# Mutations in a minibinder against a clostridial group II intron maturase

## The starting design

The starting design is a 91-residue minibinder that lays its third and fourth helices against a group II intron maturase family protein from Clostridia.

Target sequence: MDFSFYTKENEVRIRIHEKSIKRFKEKVREITNRNKGISMENRIKRLNQITTGWVNYFGLADAKSIMKTLDEWIRRRLRACIWKQWKKIKTKHDNLVKLGVEEQKAWEYANTRKGYWRISNSPILNKTLTNKYFESIGYKSLSQRYLIVHNS

Starting binder sequence: MDLKDKLLEKLFEVAEDHPEITGDTFQMKIDLYNYKKDKSKKNIKRYIKILEKIQEKLDDILEDDPDDKDVNQAADMIEKVLMQLDKELAQ

Co-folded model of the target and the binder:
Amino acid sequence: MDFSFYTKENEVRIRIHEKSIKRFKEKVREITNRNKGISMENRIKRLNQITTGWVNYFGLADAKSIMKTLDEWIRRRLRACIWKQWKKIKTKHDNLVKLGVEEQKAWEYANTRKGYWRISNSPILNKTLTNKYFESIGYKSLSQRYLIVHNS
Amino acid sequence: MDLKDKLLEKLFEVAEDHPEITGDTFQMKIDLYNYKKDKSKKNIKRYIKILEKIQEKLDDILEDDPDDKDVNQAADMIEKVLMQLDKELAQ
Repeated sequence: MDFSFYTKENEVRIRIHEKSIKRFKEKVREITNRNKGISMENRIKRLNQITTGWVNYFGLADAKSIMKTLDEWIRRRLRACIWKQWKKIKTKHDNLVKLGVEEQKAWEYANTRKGYWRISNSPILNKTLTNKYFESIGYKSLSQRYLIVHNS
Repeated sequence: MDLKDKLLEKLFEVAEDHPEITGDTFQMKIDLYNYKKDKSKKNIKRYIKILEKIQEKLDDILEDDPDDKDVNQAADMIEKVLMQLDKELAQ
């Protein structure tokens, strides 16, 4: 079952079935597993293939909100992966400075002992590993793709 | 009771609902005991390593259940203990 139905303003509409969303999330979890030893470049390529196909398939559904939520969730998973890949305090510091963080603040954050999931939604990573950053490394937004497909 | 002992107690409480951390919690008990007997850099590093392993499992739990009070408390305690151990290791 790929779709479910609901009523809004006396019209029957379709949305993506919860089981389809769950299966999609499991595929994304595999690709964005922070313990998997693949380059970010290959991870983004693999991720884009799966997400583009999924969005194209479900483009007829009322899914604007879920596409945005999935984008935010995926970017958070990627931020956790990136933080783990940086590994060393110096690497974390140098990358934060390259992304515009003031030198002393970059040292302070690089020394954090927050877990990977907790840091992935922190103000520092939200302000540095932004939507624009992910665009620059090739991430294709689900919500942007959905708007193109849905409105065609 | 100090923070490291409180953390061990909290982790056993968390393990009641999240048995995937039970084995690592027992290993942490051993590594904490060894650290208390001998605060060598070797024992500090081993204690850090098991704390980091448990922290990663708590993160996985919080991904699915972000409002779990006991797991959040354990995560807060682990962060504090790790920072204390980093300071000791730097000396």

The binder presents a largely acidic face to a basic surface. Helix 3 reaches target Arg29, Arg34, Arg77 and Lys84 and runs along the segment from Arg113 to Trp117, while helix 4 meets target Arg113, Lys114 and Arg118.

All structures and effects on binding described here come from computation, not experiment. Each mutant is compared with the template, the best design up to that point.

## Aspartate in place of Gln55

Binder Gln55 hydrogen-bonds to the backbone of target Arg113 and rests against Gly115. With aspartate here, the binder is predicted to show a large loss in affinity. Asp55 only grazes those residues, and binder Glu56 and Asn72 also lose contacts. In this pose, aspartate seems a poor substitute because it is shorter and cannot donate a hydrogen bond.

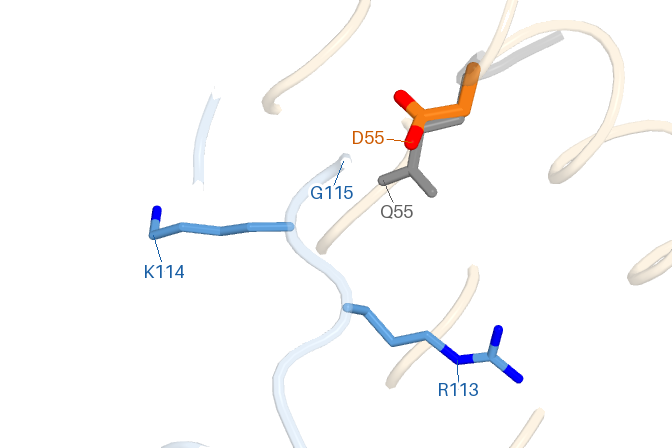
Aspartate in place of Gln55 near target Arg113, Lys114 and Gly115, with the old side chain gray, the new one orange and target residues blue. These views use one predicted model apiece and draw its polar contacts as dashes; the discussion ignores those that don't recur across predictions.

## Arginine in place of Asp59

Binder Asp59 lies against target Gly115 and Trp117 and hydrogen-bonds to the backbone of Tyr116 and Trp117. The best guess is that arginine greatly weakens binding. No reliable pose emerges. Arginine probably cannot replace those backbone bonds, and it brings positive charge to an already basic surface.

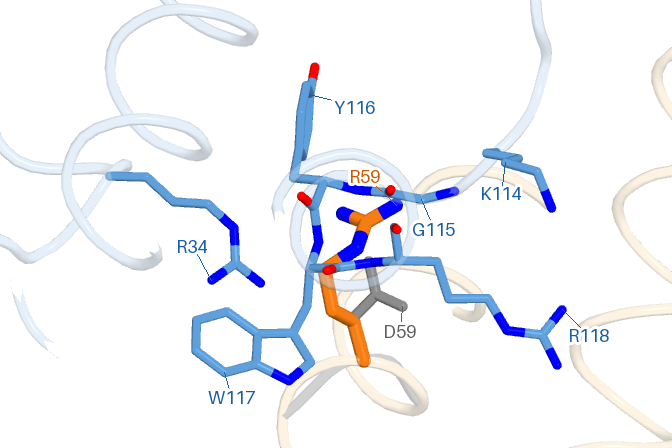
Arginine in place of Asp59, overlaid on the template's pose near target Arg34 and Lys114 through Arg118.

## Tyrosine in place of Asp86

Binder Asp86 forms a salt bridge with target Arg113. There is reason to expect that tyrosine makes binding weaker. The ring leans on Arg113, but the charge pair is gone, as are the bridges from binder Glu52 to Arg113 and Glu56 to target Arg34. Packing apparently fails to replace what aspartate provides.

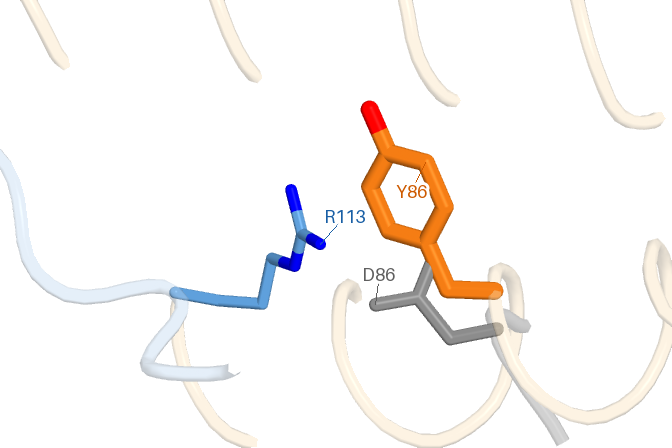
Tyrosine in place of Asp86 beside target Arg113.

## Aspartate in place of Glu52, asparagine in place of Gln55, histidine in place of Glu63

Binder Glu52 pairs with target Arg113 and Gln55 bonds to its backbone, while Glu63 pairs with target Arg77 and touches Trp117. For this mutant, predicted binding deteriorates sharply. Asp52 and Asn55 keep the bonds to Arg113, and His63 contacts target Trp73, Arg77 and Trp117. However, position 63 loses its salt bridge and binder Glu56 loses both of its own. Weaker charge pairing may be responsible, though no single mutation can be blamed.

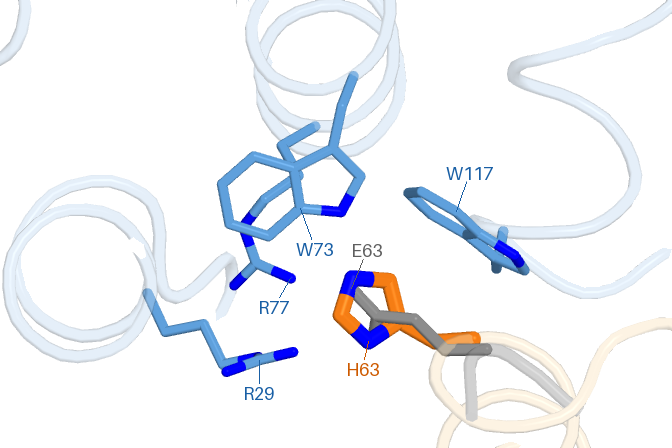
Histidine in place of Glu63 among target Arg29, Trp73, Arg77 and Trp117.

## Isoleucine in place of Asp60

Binder Asp60 forms a salt bridge with target Arg34. With isoleucine here, the binder is predicted to gain affinity, and this mutant becomes the template. Ile60 only brushes Arg34 and Asn35, and binder Glu56 loses contact with target Lys84 and Tyr116, so the contacts do not explain the gain. Isoleucine may relieve crowding among the acids of helix 3, two of which, Glu56 and Glu63, now pair with Arg34.

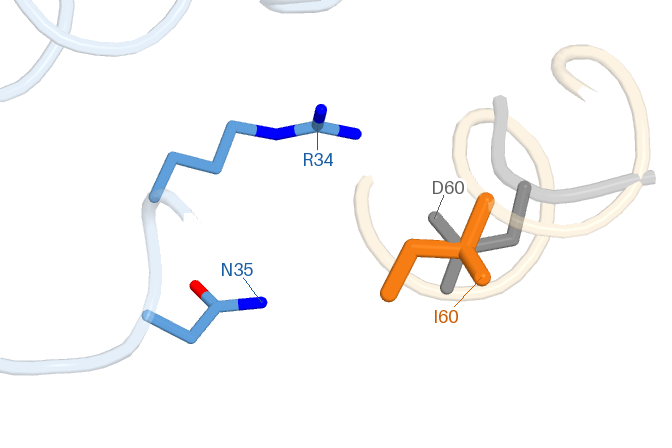
Isoleucine in place of Asp60 near target Arg34 and Asn35.

## Isoleucine in place of Glu79

Binder Glu79 lies along target Lys114 and pairs with both Lys114 and Arg118. The best guess is that isoleucine leaves binding about unchanged, and the template stays. Ile79 nestles against Arg113 and Lys114, and binder Asp59 gains a bond to the Arg118 backbone. These contacts may offset the lost salt bridges.

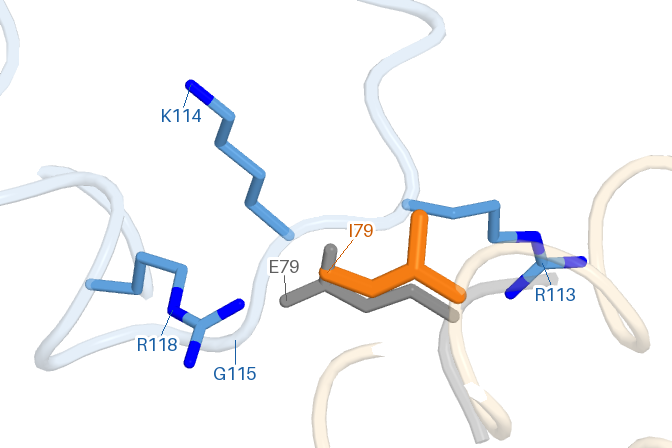
Isoleucine in place of Glu79 near target Arg113, Lys114, Gly115 and Arg118.

## Methionine in place of Glu56, glutamine in place of Glu63, serine in place of Leu82

Binder Glu56 engages target Arg34 and Asn35, Glu63 engages Arg34, Arg77 and Trp117, and Leu82 touches Arg113. There is reason to expect that these mutations make binding much weaker. The model finds no convincing pose. Removing both acids that hold Arg34 is a plausible cause, but the smaller residue at 82 may contribute.

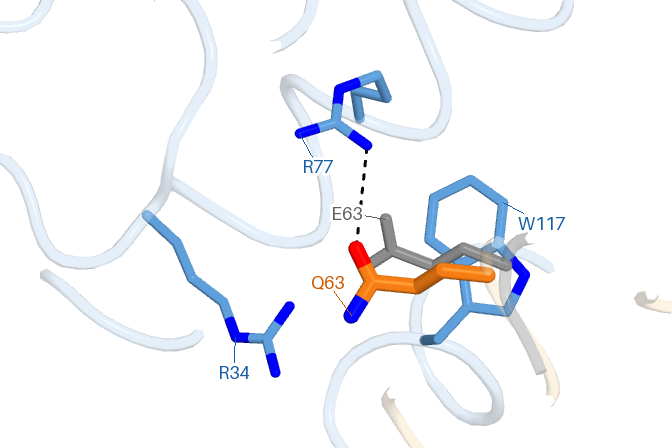
Glutamine in place of Glu63 with target Arg34, Arg77 and Trp117.

## Tyrosine in place of Glu52, phenylalanine in place of Leu62, lysine in place of Glu79

Binder Glu52 pairs with target Arg113, and Glu79 with Lys114 and Arg118; Leu62 skims Trp117 and Arg118. For this mutant, binding probably deteriorates severely. Its placement on the target is uncertain. Two acids are lost and a lysine faces basic residues, which suggests repulsion, although the added rings could also interfere.

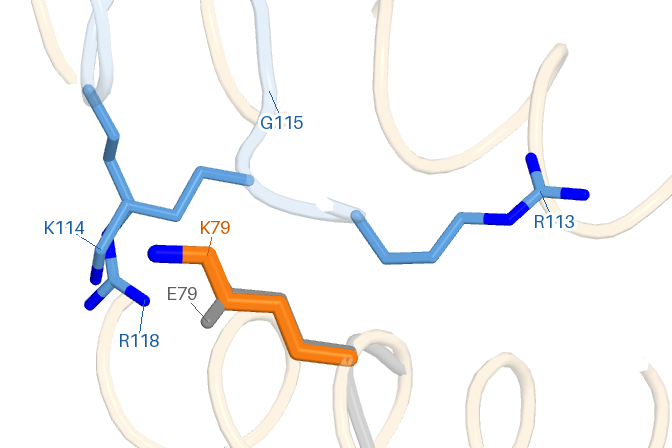
Lysine in place of Glu79, overlaid on the template's pose near target Arg113, Lys114, Gly115 and Arg118.

## Aspartate in place of Gln55 and of Glu56, leucine in place of Asn72

Binder Gln55 contacts target Arg113 and Gly115, Glu56 engages Arg34 and Asn35, and Asn72 hydrogen-bonds to Arg118. After these mutations, the binder is predicted to show a large loss in affinity. Asp56 preserves both contacts, but Asp55 hardly reaches its partners and Leu72 has no stable one. Asp55 alone was costly in the starting design, so it probably contributes here.

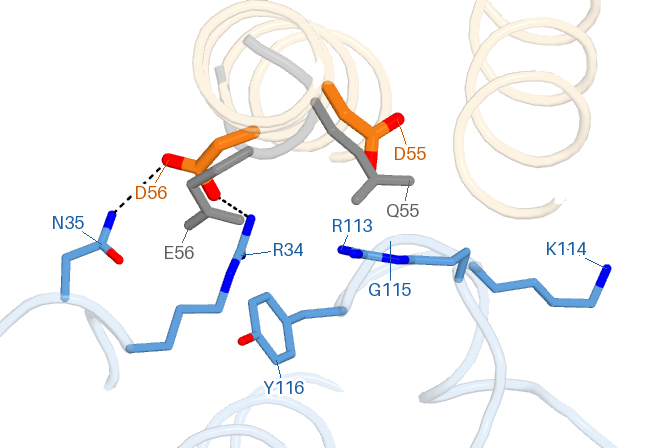
Aspartates in place of Gln55 and Glu56 near target Arg34, Asn35 and Arg113 through Tyr116.

## Methionine in place of Glu63, leucine in place of Asp64, asparagine in place of Glu79

Binder Glu63 pairs with target Arg34 and Arg77, Asp64 with Arg29, and Glu79 with Lys114 and Arg118. The best guess is that these mutations greatly weaken binding. No dependable pose results. Glu79 proved replaceable by isoleucine, so the loss of charge on helix 3 is a likelier cause, though it is not isolated.

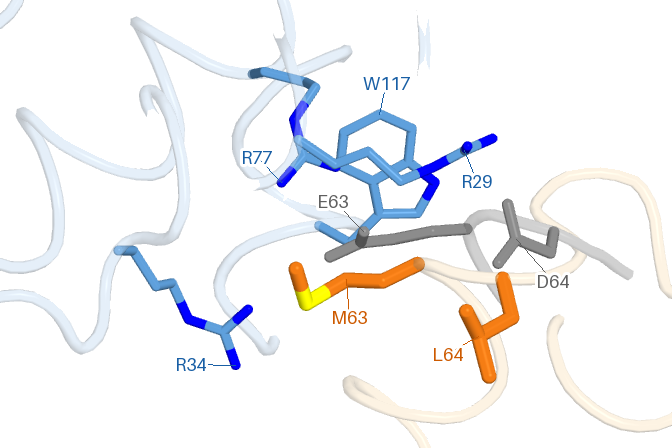
Methionine in place of Glu63 and leucine in place of Asp64 near target Arg29, Arg34, Arg77 and Trp117.

## Phenylalanine in place of Asp59

In the template, binder Asp59 still bonds to the backbone of target Tyr116 and Trp117. There is reason to expect that phenylalanine makes binding much weaker. The model cannot place this mutant with confidence. As with arginine, the likely inference is that the present pose depends on a small hydrogen-bond acceptor here.

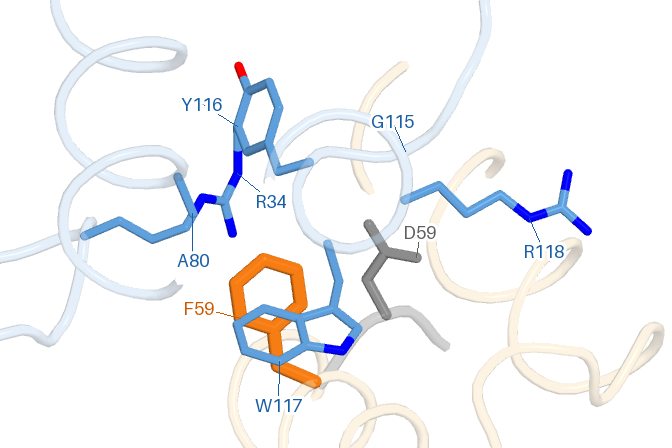
Phenylalanine in place of Asp59 near target Arg34, Ala80 and Gly115 through Arg118.

## Aspartate in place of Glu56 and of Asn72, proline in place of Asp76

Binder Glu56 engages target Arg34 and Asn35, while Asn72 and Asp76 both hold Arg118. For this mutant, binding probably deteriorates. Asp56 keeps only Arg34, Asp72 has no lasting contact, and Pro76 scarcely meets Arg118. Binder Glu79 also loses its bridge to target Lys114. A looser hold on Arg118 and a proline within helix 4 may both contribute.

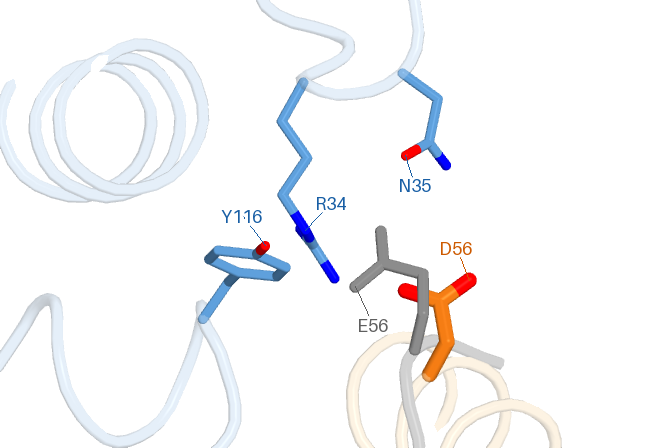
Aspartate in place of Glu56 near target Arg34, Asn35 and Tyr116.

## Aspartate in place of Glu56, histidine in place of Glu79, valine in place of Met83

Binder Glu56 engages target Arg34 and Asn35, Glu79 pairs with Lys114 and Arg118, and Met83 rests on Arg113. After these mutations, predicted affinity falls far below the template's. Asp56 retains Arg34 but not Asn35, His79 touches Arg113 and Lys114 without salt bridges, and Val83 still meets Arg113. Isoleucine at 79 gave up the same bridges at no clear cost, so the contacts only partly explain the drop.

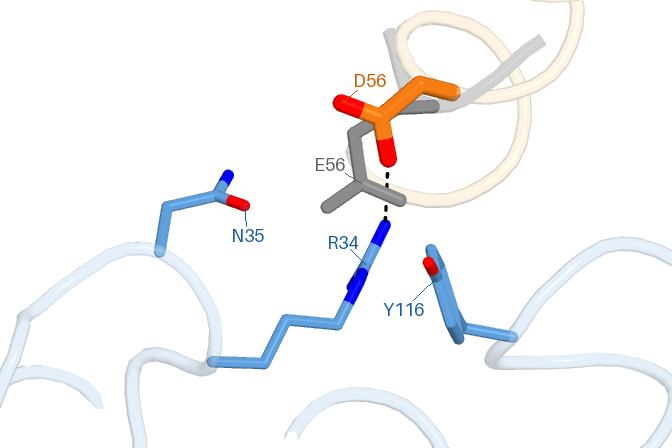
Aspartate in place of Glu56 in this triple mutant, with target Arg34, Asn35 and Tyr116.

## Glutamate in place of Asp86

Binder Asp86 pairs with target Arg113. The best guess is that glutamate weakens binding. The salt bridge survives, so the contacts offer no explanation. Together with the tyrosine result, this suggests that a short side chain matters here, and charge alone is not enough.

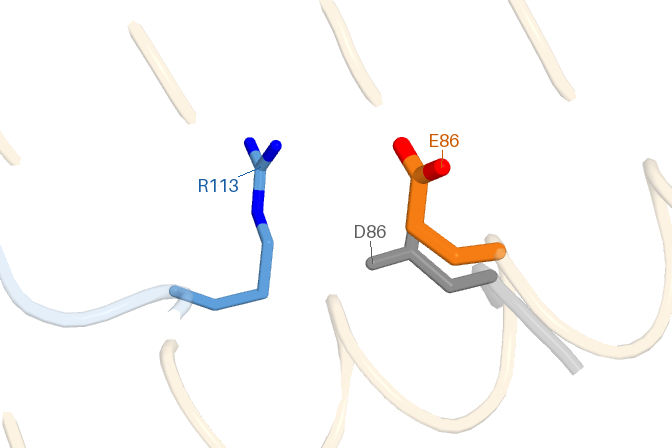
Glutamate in place of Asp86 beside target Arg113.

## Valine in place of Leu62

Binder Leu62 makes only glancing contact with target Trp117 and Arg118. There is reason to expect that valine makes binding neither stronger nor weaker, and the template stays. Val62 just brushes Trp117, consistent with a position that contributes little in this pose.

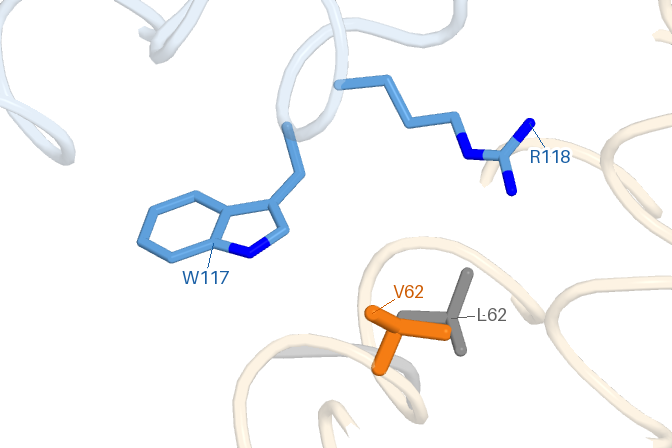
Valine in place of Leu62 near target Trp117 and Arg118.

## Aspartate in place of Gln55, phenylalanine in place of Asp59, serine in place of Lys80

Binder Gln55 and Asp59 bond to the target backbone at Arg113, Tyr116 and Trp117, while binder Lys80 has no consistent contact. For this mutant, binding probably improves, and it becomes the template, with Ile60 retained.

The binder shifts on the target. Phe59 packs against target Ala80, Tyr116, Trp117 and Ser120, Asp55 pairs with Arg34, and binder Glu52 leaves target Arg113 for Asn35 and Lys84. Ser80 stays clear of the target. Asp55 and Phe59 each sharply lowered predicted binding alone, so they seem to suit the new pose, where the ring finds a largely nonpolar patch and the acid a positive partner. The role of Ser80 is unresolved.

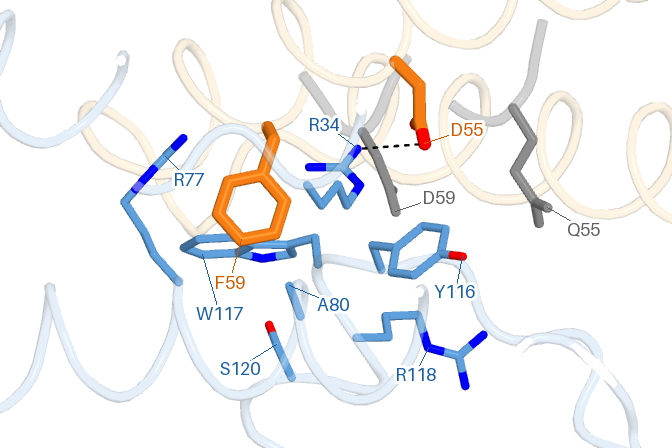
Phenylalanine in place of Asp59 and aspartate in place of Gln55, with target Arg34, Arg77, Ala80, Tyr116, Trp117, Arg118 and Ser120.

## Aspartate in place of Phe59 and of Ile60, isoleucine in place of Val81

Binder Phe59 occupies the patch around target Tyr116 and Trp117, Ile60 now rests on target Arg29, and Val81 makes no regular contact. After these mutations, the binder is predicted to show a large loss in affinity. The pose moves back toward the original: Asp59 regains its backbone bonds, both new aspartates pair with target Arg34, and binder Glu52 returns to target Arg113. Ile81 remains off the interface. The restored polar contacts apparently cannot make up for the lost nonpolar packing.

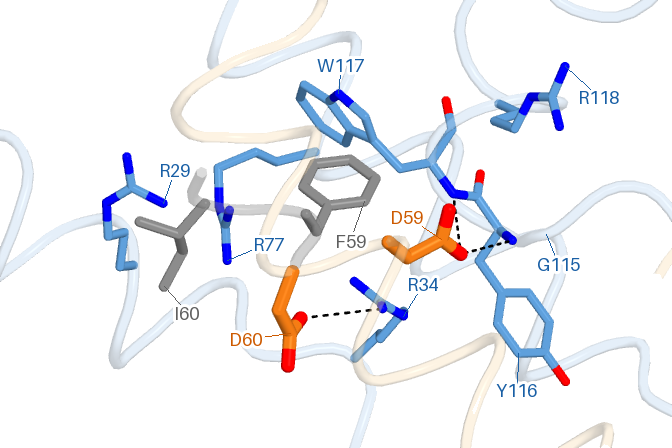
Aspartates in place of Phe59 and Ile60 near target Arg29, Arg34, Arg77 and Gly115 through Arg118.

## The final design and what the target favors

The best design carries Asp55, Phe59, Ile60 and Ser80. It is predicted to bind far better than the starting design, with a confidently modelled interface.

Final binder sequence: MDLKDKLLEKLFEVAEDHPEITGDTFQMKIDLYNYKKDKSKKNIKRYIKILEKIDEKLFIILEDDPDDKDVNQAADMIESVLMQLDKELAQ

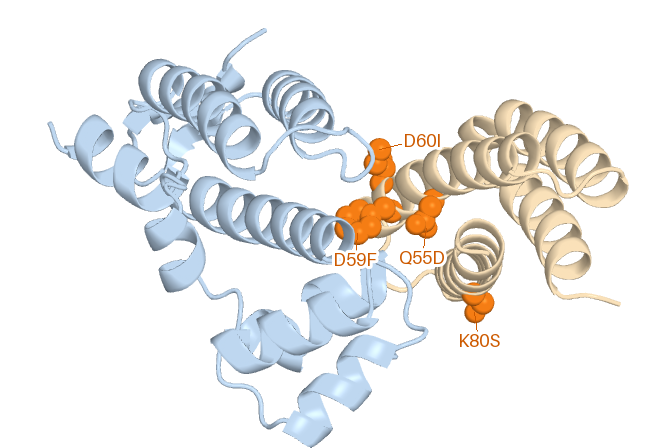
The final complex, with the target pale blue, the binder pale orange and side chains that differ from the start as orange spheres.

The predictions favor a nonpolar center surrounded by acids. At the center, binder Phe59 packs on target Ala80, Tyr116, Trp117 and Ser120, with Ile60 against Arg29 and Leu62 and Pro66 against Trp117. Around it, binder Glu52 pairs with target Lys84, Asp55 with Arg34, Glu56 with Arg34 and Arg77, and Glu63 with Arg29 and Arg77. On helix 4, Asn72 and Asp76 hold target Arg118, while Glu79 and Met83 lie against Arg113 through Gly115.

In the earlier pose, the predictions tolerate isoleucine at 79 and valine at 62, and prefer aspartate at 86 to either larger residue tried. They argue against adding positive charge to this face, stripping several of its salt bridges at once, or introducing Asp55 or Phe59 alone. Those two are favored only in the combination that repositions the binder.